# Side-chain recognition between a nanobody and a sea urchin CUB domain

The target is a CUB domain from the bone morphogenetic protein 1 homolog of the sea urchin Strongylocentrotus purpuratus.

Target sequence: CGGHIERESGTLQSPNYPDDYHPSKECVWLITMPANYTVGLSFQSFEIERHETCIYDYVEVRDGHEDTSPLIGRYCGYFIPDDIKSTGNKMMVTFVSDGSVNKGGFSADFFK

The binder is a nanobody of 123 residues.

Starting sequence: QVQLQESGGGLVQAGGSLRLSCAASGRGSNLNAMGWFRQAPGKEREFVTAIRTSDGSTNYADSVKGRFTISRDNAKNTAYLQMNSLKPEDTAVYYCAGRHGRLTEREDDYAYWGQGTQVTVSS

The predicted pose of the binder on its target:
């Protein structure tokens, strides 16, 4: 799971989707669009173990490709996140699972 | 967001039948699994049955096997529970539940829930 992505559109999914994601996973997607385009991200399904601060299982989206890039949001639970848009042509999406729980994960579309 | 709405509950005499419906709507509502739990007065909520939408596979609690049938209409995004040969011990509030992922009997694995519909079976 994860990797560098230079396609203009596509789909990101938790490992094993549409079946339950497994514990102890980390997937990092580094999305690059053509110059002068931003990256859009729209979740079609979202079902990740709930926590008040999303520190165990989560999807994290950053505006850029670095661990120090501005955080757009960190999400868990059962409410589908609102659509996300980067400010430049790069976005990093990180999925982390920690403890074992039976949740269906996520599916999101990215586009220019 | 995902919303589940039950209908079809009511009062029926022992030996009778009822059909419950659960309509799923909202963004993300194309769920991989839908099912039913029930809660009798003074008891914990218990698994009744579930269906996987992709292949139609099903799982049933032992107490309802042979009497209850779950089915799904994919075009209407609706699950149905046909309850036959009803007994007074089937009296409960029936809750529709849904999730993305595989079938499971564990209540805690289901993310989405309806408000429940009352089924009362008189002797």
């Amino acid at each position: 799971c994860g990797g560098h992505i230079e396609r203009e559109s596509g789909t990101l999914q938790s490992p094993n989707y549409p079946d339950d994601y497994h514990p102890s996973k980390e997937c990092v997607w580094l999305i690059t669009m053509p110059a002068n385009y931003t990256v859009g991200l729209s979740f079609q399904s979202f079902e990740i173990e709930r926590h008040e601060t999303c520190i165990y299982d989560y999807v994290e989206v950053r505006d850029g490709h670095e661990d120090t890039s501005p955080l757009i949001g960190r999400y868990c639970g059962y409410f589908i996140p609102d659509d996300i848009k980067s400010t430049g042509n790069k976005m990093m999406v990180t999925f982390v699972s920690d403890g074992s729980v039976n949740k269906g994960g996520f599916s999101a579309d990215f586009f220019k | 967001q995902v919303q589940l709405q039950e209908s079809g509950g009511g009062l029926v005499q022992a030996g009778g039948s009822l059909r419950l419906s659960c309509a799923a709507s909202g963004r993300g509502s194309n769920l991989n699994a839908m099912g039913w739990f029930r809660q009798a007065p003074g008891k914990e909520r218990e698994f009744v049955t579930a269906i996987r939408t992709s292949d139609g596979s099903t799982n049933y609690a032992d107490s309802v096997k042979g009497r209850f049938t779950i089915s799904r209409d994919n075009a209407k995004n609706t699950a149905y529970l046909q309850m036959n040969s009803l007994k007074p011990e089937d009296t409960a509030v029936y809750y529709c539940a849904g999730r993305h992922g595989r079938l499971t009997e564990r209540e805690d694995d289901y993310a989405y829930w309806g408000q429940g519909t009352q089924v009362t079976v008189s002797s």

Both chains are numbered sequentially, without an antibody numbering scheme. The site on the target comprises the strand from Ser42 to Phe46, the adjoining Glu47, and loop segments Tyr17 to Asp20, Tyr78 to Asp83 and Asn102 to Gly104. It mixes acidic side chains with aromatic and aliphatic surface. The nanobody approaches with its N-terminus and all three complementarity-determining loops, CDR1 to CDR3.

All structures and effects on binding described here come from computation, not experiment. Each design is made from, and compared with, the best sequence so far, called the parent sequence.

Design 1. Changing Arg102 to Ser in CDR3 gives higher predicted affinity. The arginine forms a salt bridge with target Asp20, whereas serine hydrogen-bonds to Asp19 and uses its backbone to bond with Asp20. Binder Arg27 also gains a hydrogen bond to the backbone of target Pro81. A short polar residue may fit this acidic loop better than a long, flexible cation. Ser102 enters the parent sequence.

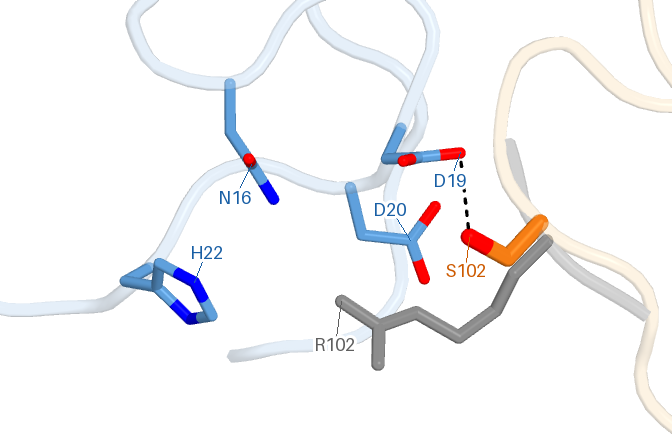
Arg102 to Ser near target Asp19 and Asp20, with the old side chain in gray, the new one in orange and target residues in blue. In every panel, a dashed line is a polar contact in that particular model; a bond that most other predictions lack is treated as absent in the text.

Design 2. With Arg27 to Tyr and Gly28 to Met in CDR1, predicted affinity is far lower. In the parent, Arg27 pairs with target Asp83, lies against Ile80 and hydrogen-bonds to Ser42 and the backbones of Phe43 and Pro81. Gly28 only grazes Gln44 and Ile80. The variant cannot be placed reliably on the target, so lost charge and added bulk both remain possible causes.

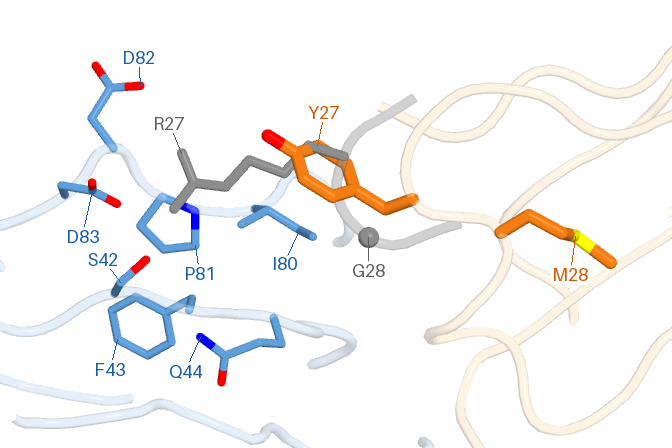
Arg27 to Tyr and Gly28 to Met, with target Ser42 to Gln44 and Ile80 to Asp83.

Design 3. Arg27 to Lys together with Gly28 to Trp lowers predicted affinity sharply. No dependable binding mode emerges, even though position 27 stays positive. Tryptophan may not fit where glycine approaches the target, or the loop may need glycine's backbone freedom, but this pair alone cannot show it.

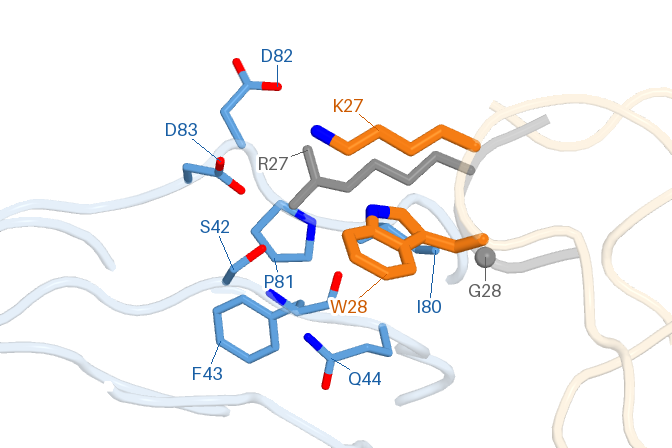
Arg27 to Lys and Gly28 to Trp, shown with target Gln44, Ile80 and Asp83.

Design 4. Ala33 to Thr in CDR1 and Tyr110 to Phe in CDR3 leave predicted affinity about the same. Neither position contacts the target consistently, before or after. Binder Arg99 loses its hydrogen bond to the backbone of target Asn102, at no evident net cost. The changes are not kept.

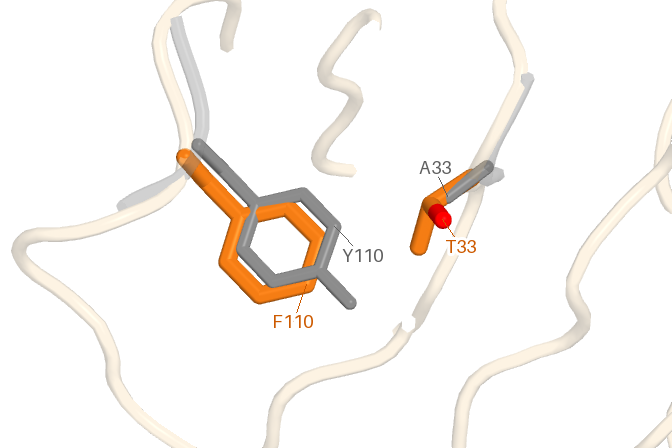
Ala33 to Thr and Tyr110 to Phe, with no target residue near enough to draw.

Design 5. Predicted affinity is much lower for Arg99 to Asn combined with Asp109 to Asn, both in CDR3. The parent's Arg99 forms salt bridges with target Asp20 and Glu47 and bonds to the backbone of Asn102, a residue on which binder Asp109 also rests. The variant's placement is uncertain. Losing a cation between acidic groups is a plausible cause, although the changes are not separated.

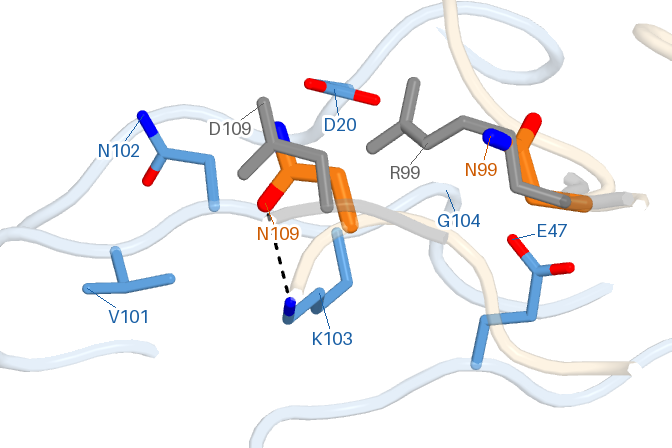
Arg99 to Asn and Asp109 to Asn, with target Asp20, Glu47 and Asn102.

Design 6. Arg106 to Val in CDR3 makes little difference to predicted affinity. The arginine only brushes target Asn102, and valine has no lasting contact. This peripheral charge appears dispensable, but removing it brings no gain, so the parent sequence stands.

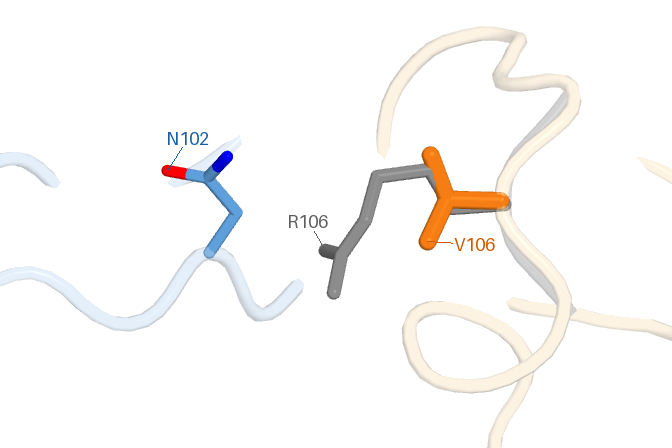
Arg106 to Val near target Asn102.

Design 7. When Gly28 to Tyr accompanies Arg99 to Ser, predicted affinity is far lower. The complex again has no reliable arrangement. Tyrosine could crowd target Gln44 and Ile80, and serine lacks the reach and charge for the salt bridges of Arg99. Either could account for the result.

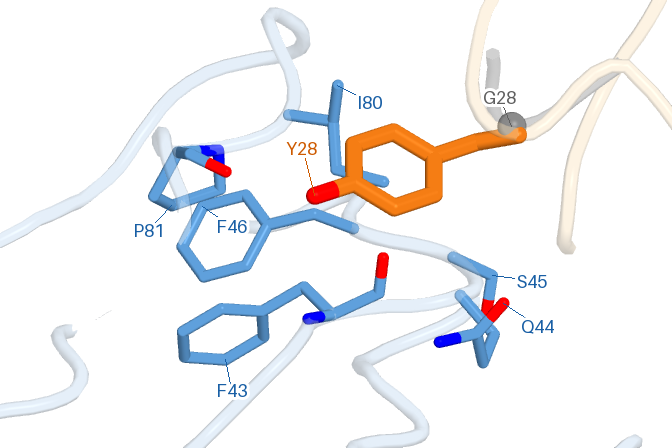
Gly28 to Tyr, laid onto the parent's pose, with target Phe43 to Phe46, Ile80 and Pro81.

Design 8. Arg27 to Ile, on its own, gives lower predicted affinity. Isoleucine keeps the contact with target Ile80 but loses the Asp83 salt bridge and the hydrogen bonds. A new contact between binder Asn32 and target Pro18 does not compensate. Nonpolar contact seems to be only part of what position 27 supplies.

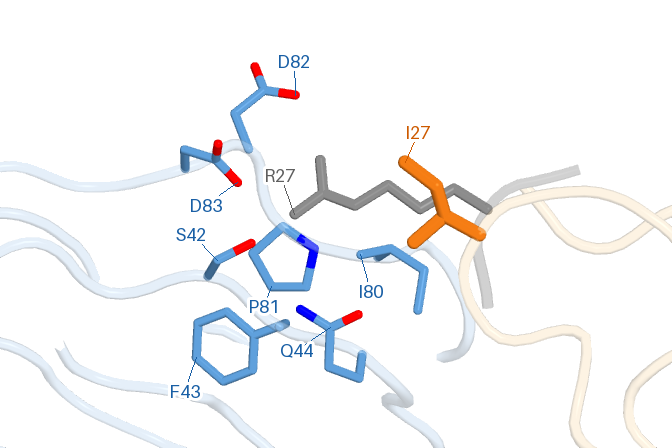
Arg27 to Ile, with target Ser42, Phe43, Ile80, Pro81 and Asp83.

Design 9. For Arg27 to Lys alone, predicted affinity is essentially unchanged. Lysine lies along target Ile80 and pairs with Asp83, without arginine's hydrogen bonds. This suggests that the charge matters more than those bonds, and it points to Trp28 as the main liability in design 3. The parent sequence retains Arg27.

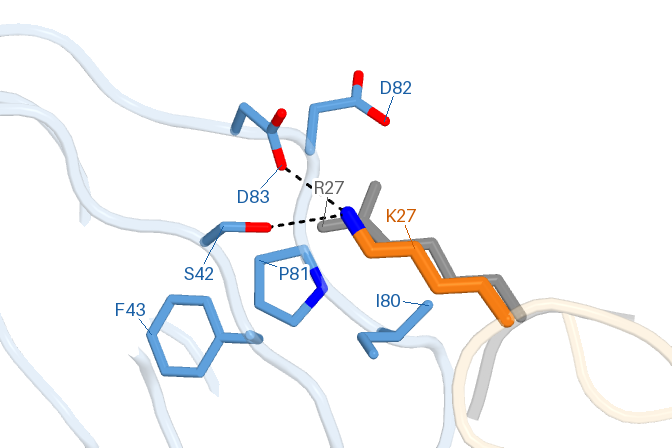
Arg27 to Lys beside target Ile80 and Asp83.

Design 10. Tyr112 to Phe in CDR3 yields higher predicted affinity. Both rings rest against target Tyr78, but phenylalanine gives up the hydrogen bonds to the backbones of Phe46 and Tyr78. The contacts alone do not explain the gain; perhaps those bonds fail to repay the cost of stripping water from the hydroxyl. Phe112 is carried forward.

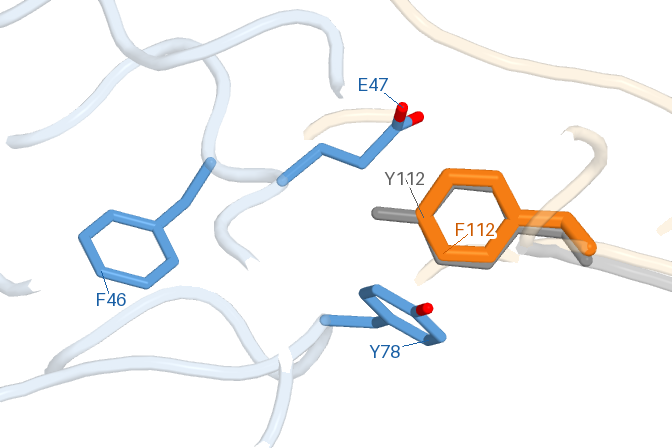
Tyr112 to Phe, with target Phe46, Glu47 and Tyr78.

Design 11. Predicted affinity is higher with Asn32 to His in CDR1 and His100 to Phe in CDR3. His32 preserves asparagine's hydrogen bond to the backbone of target Pro18, adds one to Tyr17 and nestles against both residues. Phe100, like the histidine it replaces, covers target Ser45, Glu47 and Gly104 and bonds to Glu47 through its backbone. Binder Arg99 loses its Glu47 salt bridge. Broader contact at 32 or a less polar ring at 100 could be responsible, and both join the parent sequence.

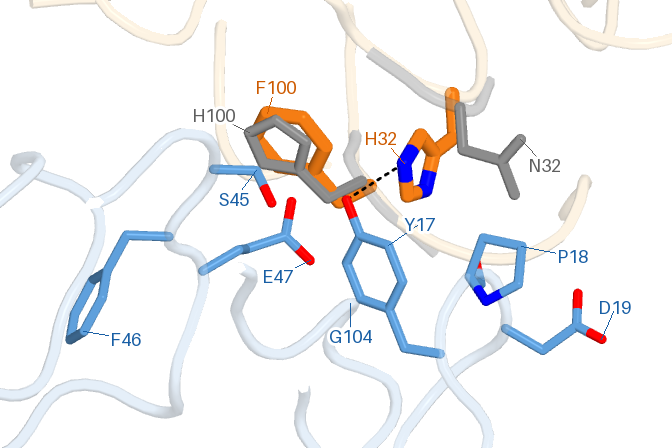
Asn32 to His and His100 to Phe, with target Tyr17, Pro18, Ser45, Glu47 and Gly104.

Design 12. Pairing Arg27 to Tyr with Phe112 to Asn makes predicted affinity far lower. The changes remove both the cation facing target Asp83 and the ring against Tyr78. With no trustworthy model of the complex, their shares of the loss are unknown.

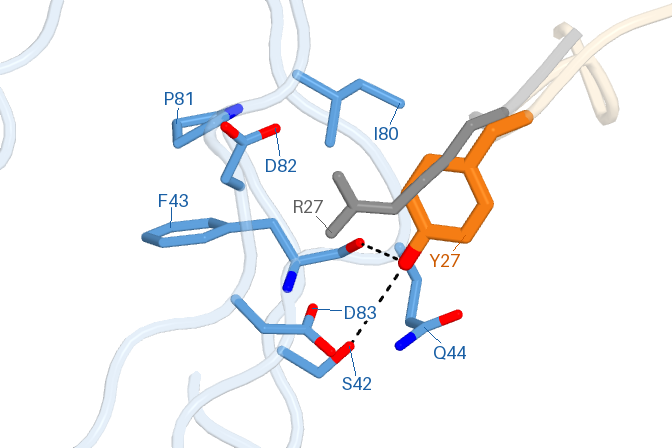
Arg27 to Tyr, with target Phe43, Ile80, Pro81 and Asp83.

Design 13. Arg52 to Gly in CDR2, with the reversion Phe112 to Tyr, gives much lower predicted affinity. Glycine forfeits the salt bridge with target Asp19, while Tyr112 restores its earlier hydrogen bonds and binder Arg99 regains Glu47. Binder Ser102 loses its bond to Asp19, His32 its bond to Pro18, and Phe100 its contact with Gly104. Arg52 may help seat the nanobody on the Asp19 loop, but design 10 suggests that the tyrosine also costs something.

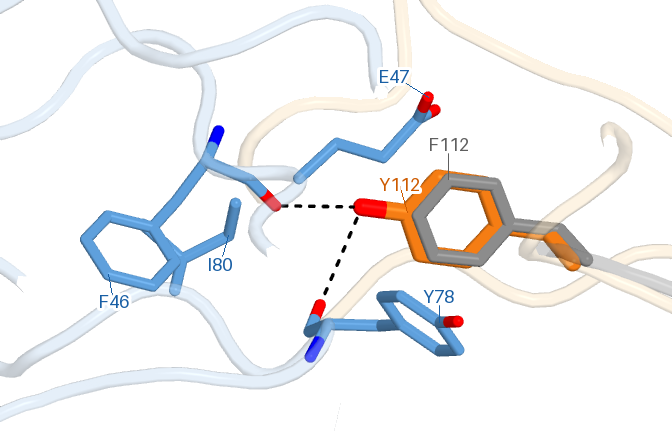
Phe112 to Tyr, with target Phe46, Glu47, Tyr78 and Ile80.

Design 14. Adding a hydroxyl through Phe100 to Tyr lowers predicted affinity. Tyrosine keeps the contacts of phenylalanine and also touches target Phe46, yet it forms no new hydrogen bond. An unpartnered polar group in a close-fitting spot is a possible explanation.

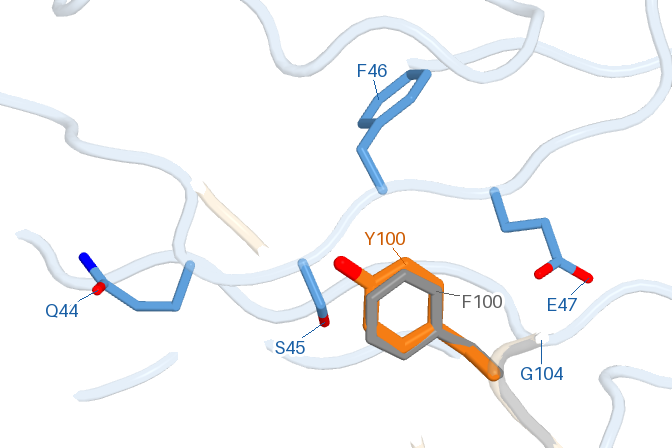
Phe100 to Tyr, with target Gln44 to Glu47 and Gly104.

Design 15. Predicted affinity is lower after Arg27 to Gln. Glutamine still touches target Ile80 but makes neither the Asp83 salt bridge nor the bonds to the Phe43 and Pro81 backbones. Taken with isoleucine and lysine, it indicates that polarity is no substitute for positive charge here.

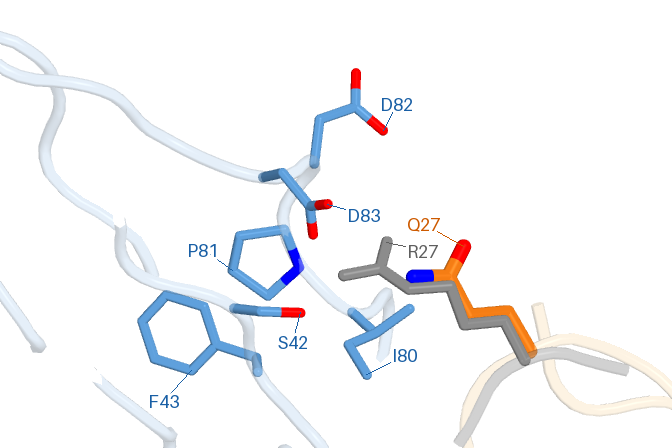
Arg27 to Gln, with target Phe43, Ile80, Pro81 and Asp83.

Design 16. The combination of Arg52 to Lys and Phe112 to Leu has far lower predicted affinity. Lysine maintains the salt bridge with target Asp19, but leucine does not stay in contact with Tyr78, and binder Phe100 loses Gly104. Added salt bridges, from binder Arg27 to Asp82 and Arg99 to Glu47, do not rescue the design. The missing ring at 112 is the likelier cause, though neither change is tested alone.

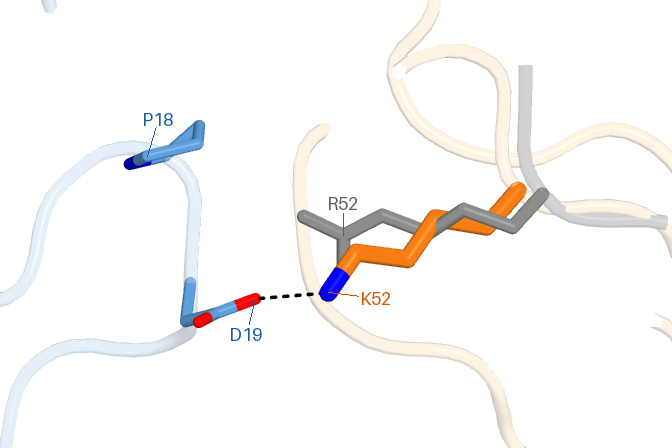
Arg52 to Lys near target Pro18 and Asp19.

Design 17. His32 to Asn with Phe100 to Trp leaves predicted affinity much lower. Asn32 holds on to target Pro18 but loses Tyr17. Tryptophan extends to Phe46 and Ile80 and leaves Gly104. Binder Arg99 regains Glu47, but Ala111 loses it, and the hydrogen bonds from binder Arg99 and Asp108 to target Asn102 and Lys103 disappear. The larger ring may displace CDR3, although the change at 32 could also contribute.

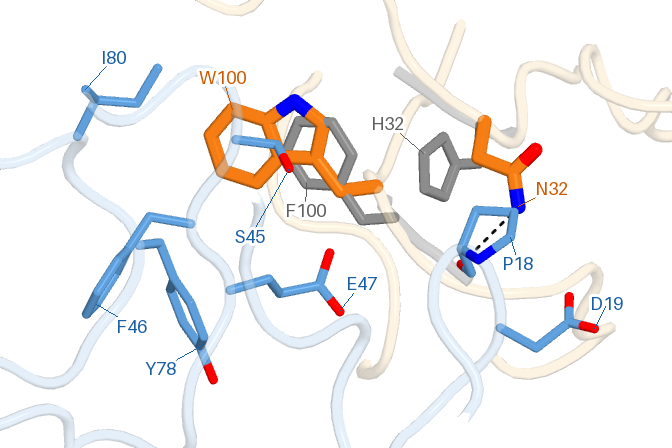
His32 to Asn and Phe100 to Trp, with target Pro18, Ser45 to Glu47 and Ile80.

The best sequence overall is design 11, which carries Asn32 to His, His100 to Phe, Arg102 to Ser and Tyr112 to Phe. Its predicted affinity is far higher than that of the starting sequence, and its interface is modelled with moderate confidence.

Final sequence: QVQLQESGGGLVQAGGSLRLSCAASGRGSNLHAMGWFRQAPGKEREFVTAIRTSDGSTNYADSVKGRFTISRDNAKNTAYLQMNSLKPEDTAVYYCAGRFGSLTEREDDYAFWGQGTQVTVSS

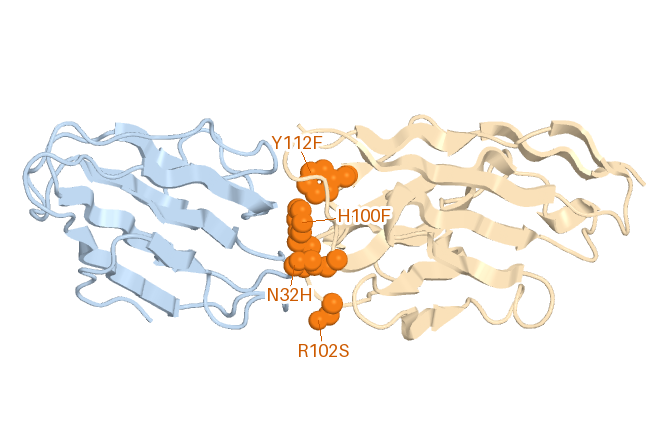
The whole final complex, with the target in pale blue, the binder in pale orange and the side chains that differ from the start as orange spheres.

For this target, the predictions favor cations placed at particular acidic residues. Binder position 27 needs Arg or Lys to lie along Ile80 and reach Asp83. Arg52 at Asp19 and Arg99 at Asp20 look worth keeping, although they are replaced only in paired changes. More charge is not always better: Ser is preferred to Arg at 102, and Arg106 is dispensable.

The predictions also favor Phe over Tyr at binder positions 100, over the target's Ser45 and Glu47, and 112, against Tyr78. His32 beside target Tyr17 and Pro18 is supported jointly with Phe100. The changes to avoid are neutral residues at 27 and hydroxyls on the rings at 100 and 112. On the weaker evidence of paired changes, so are bulky replacements for Gly28, Trp at 100 and nonaromatic residues at 112.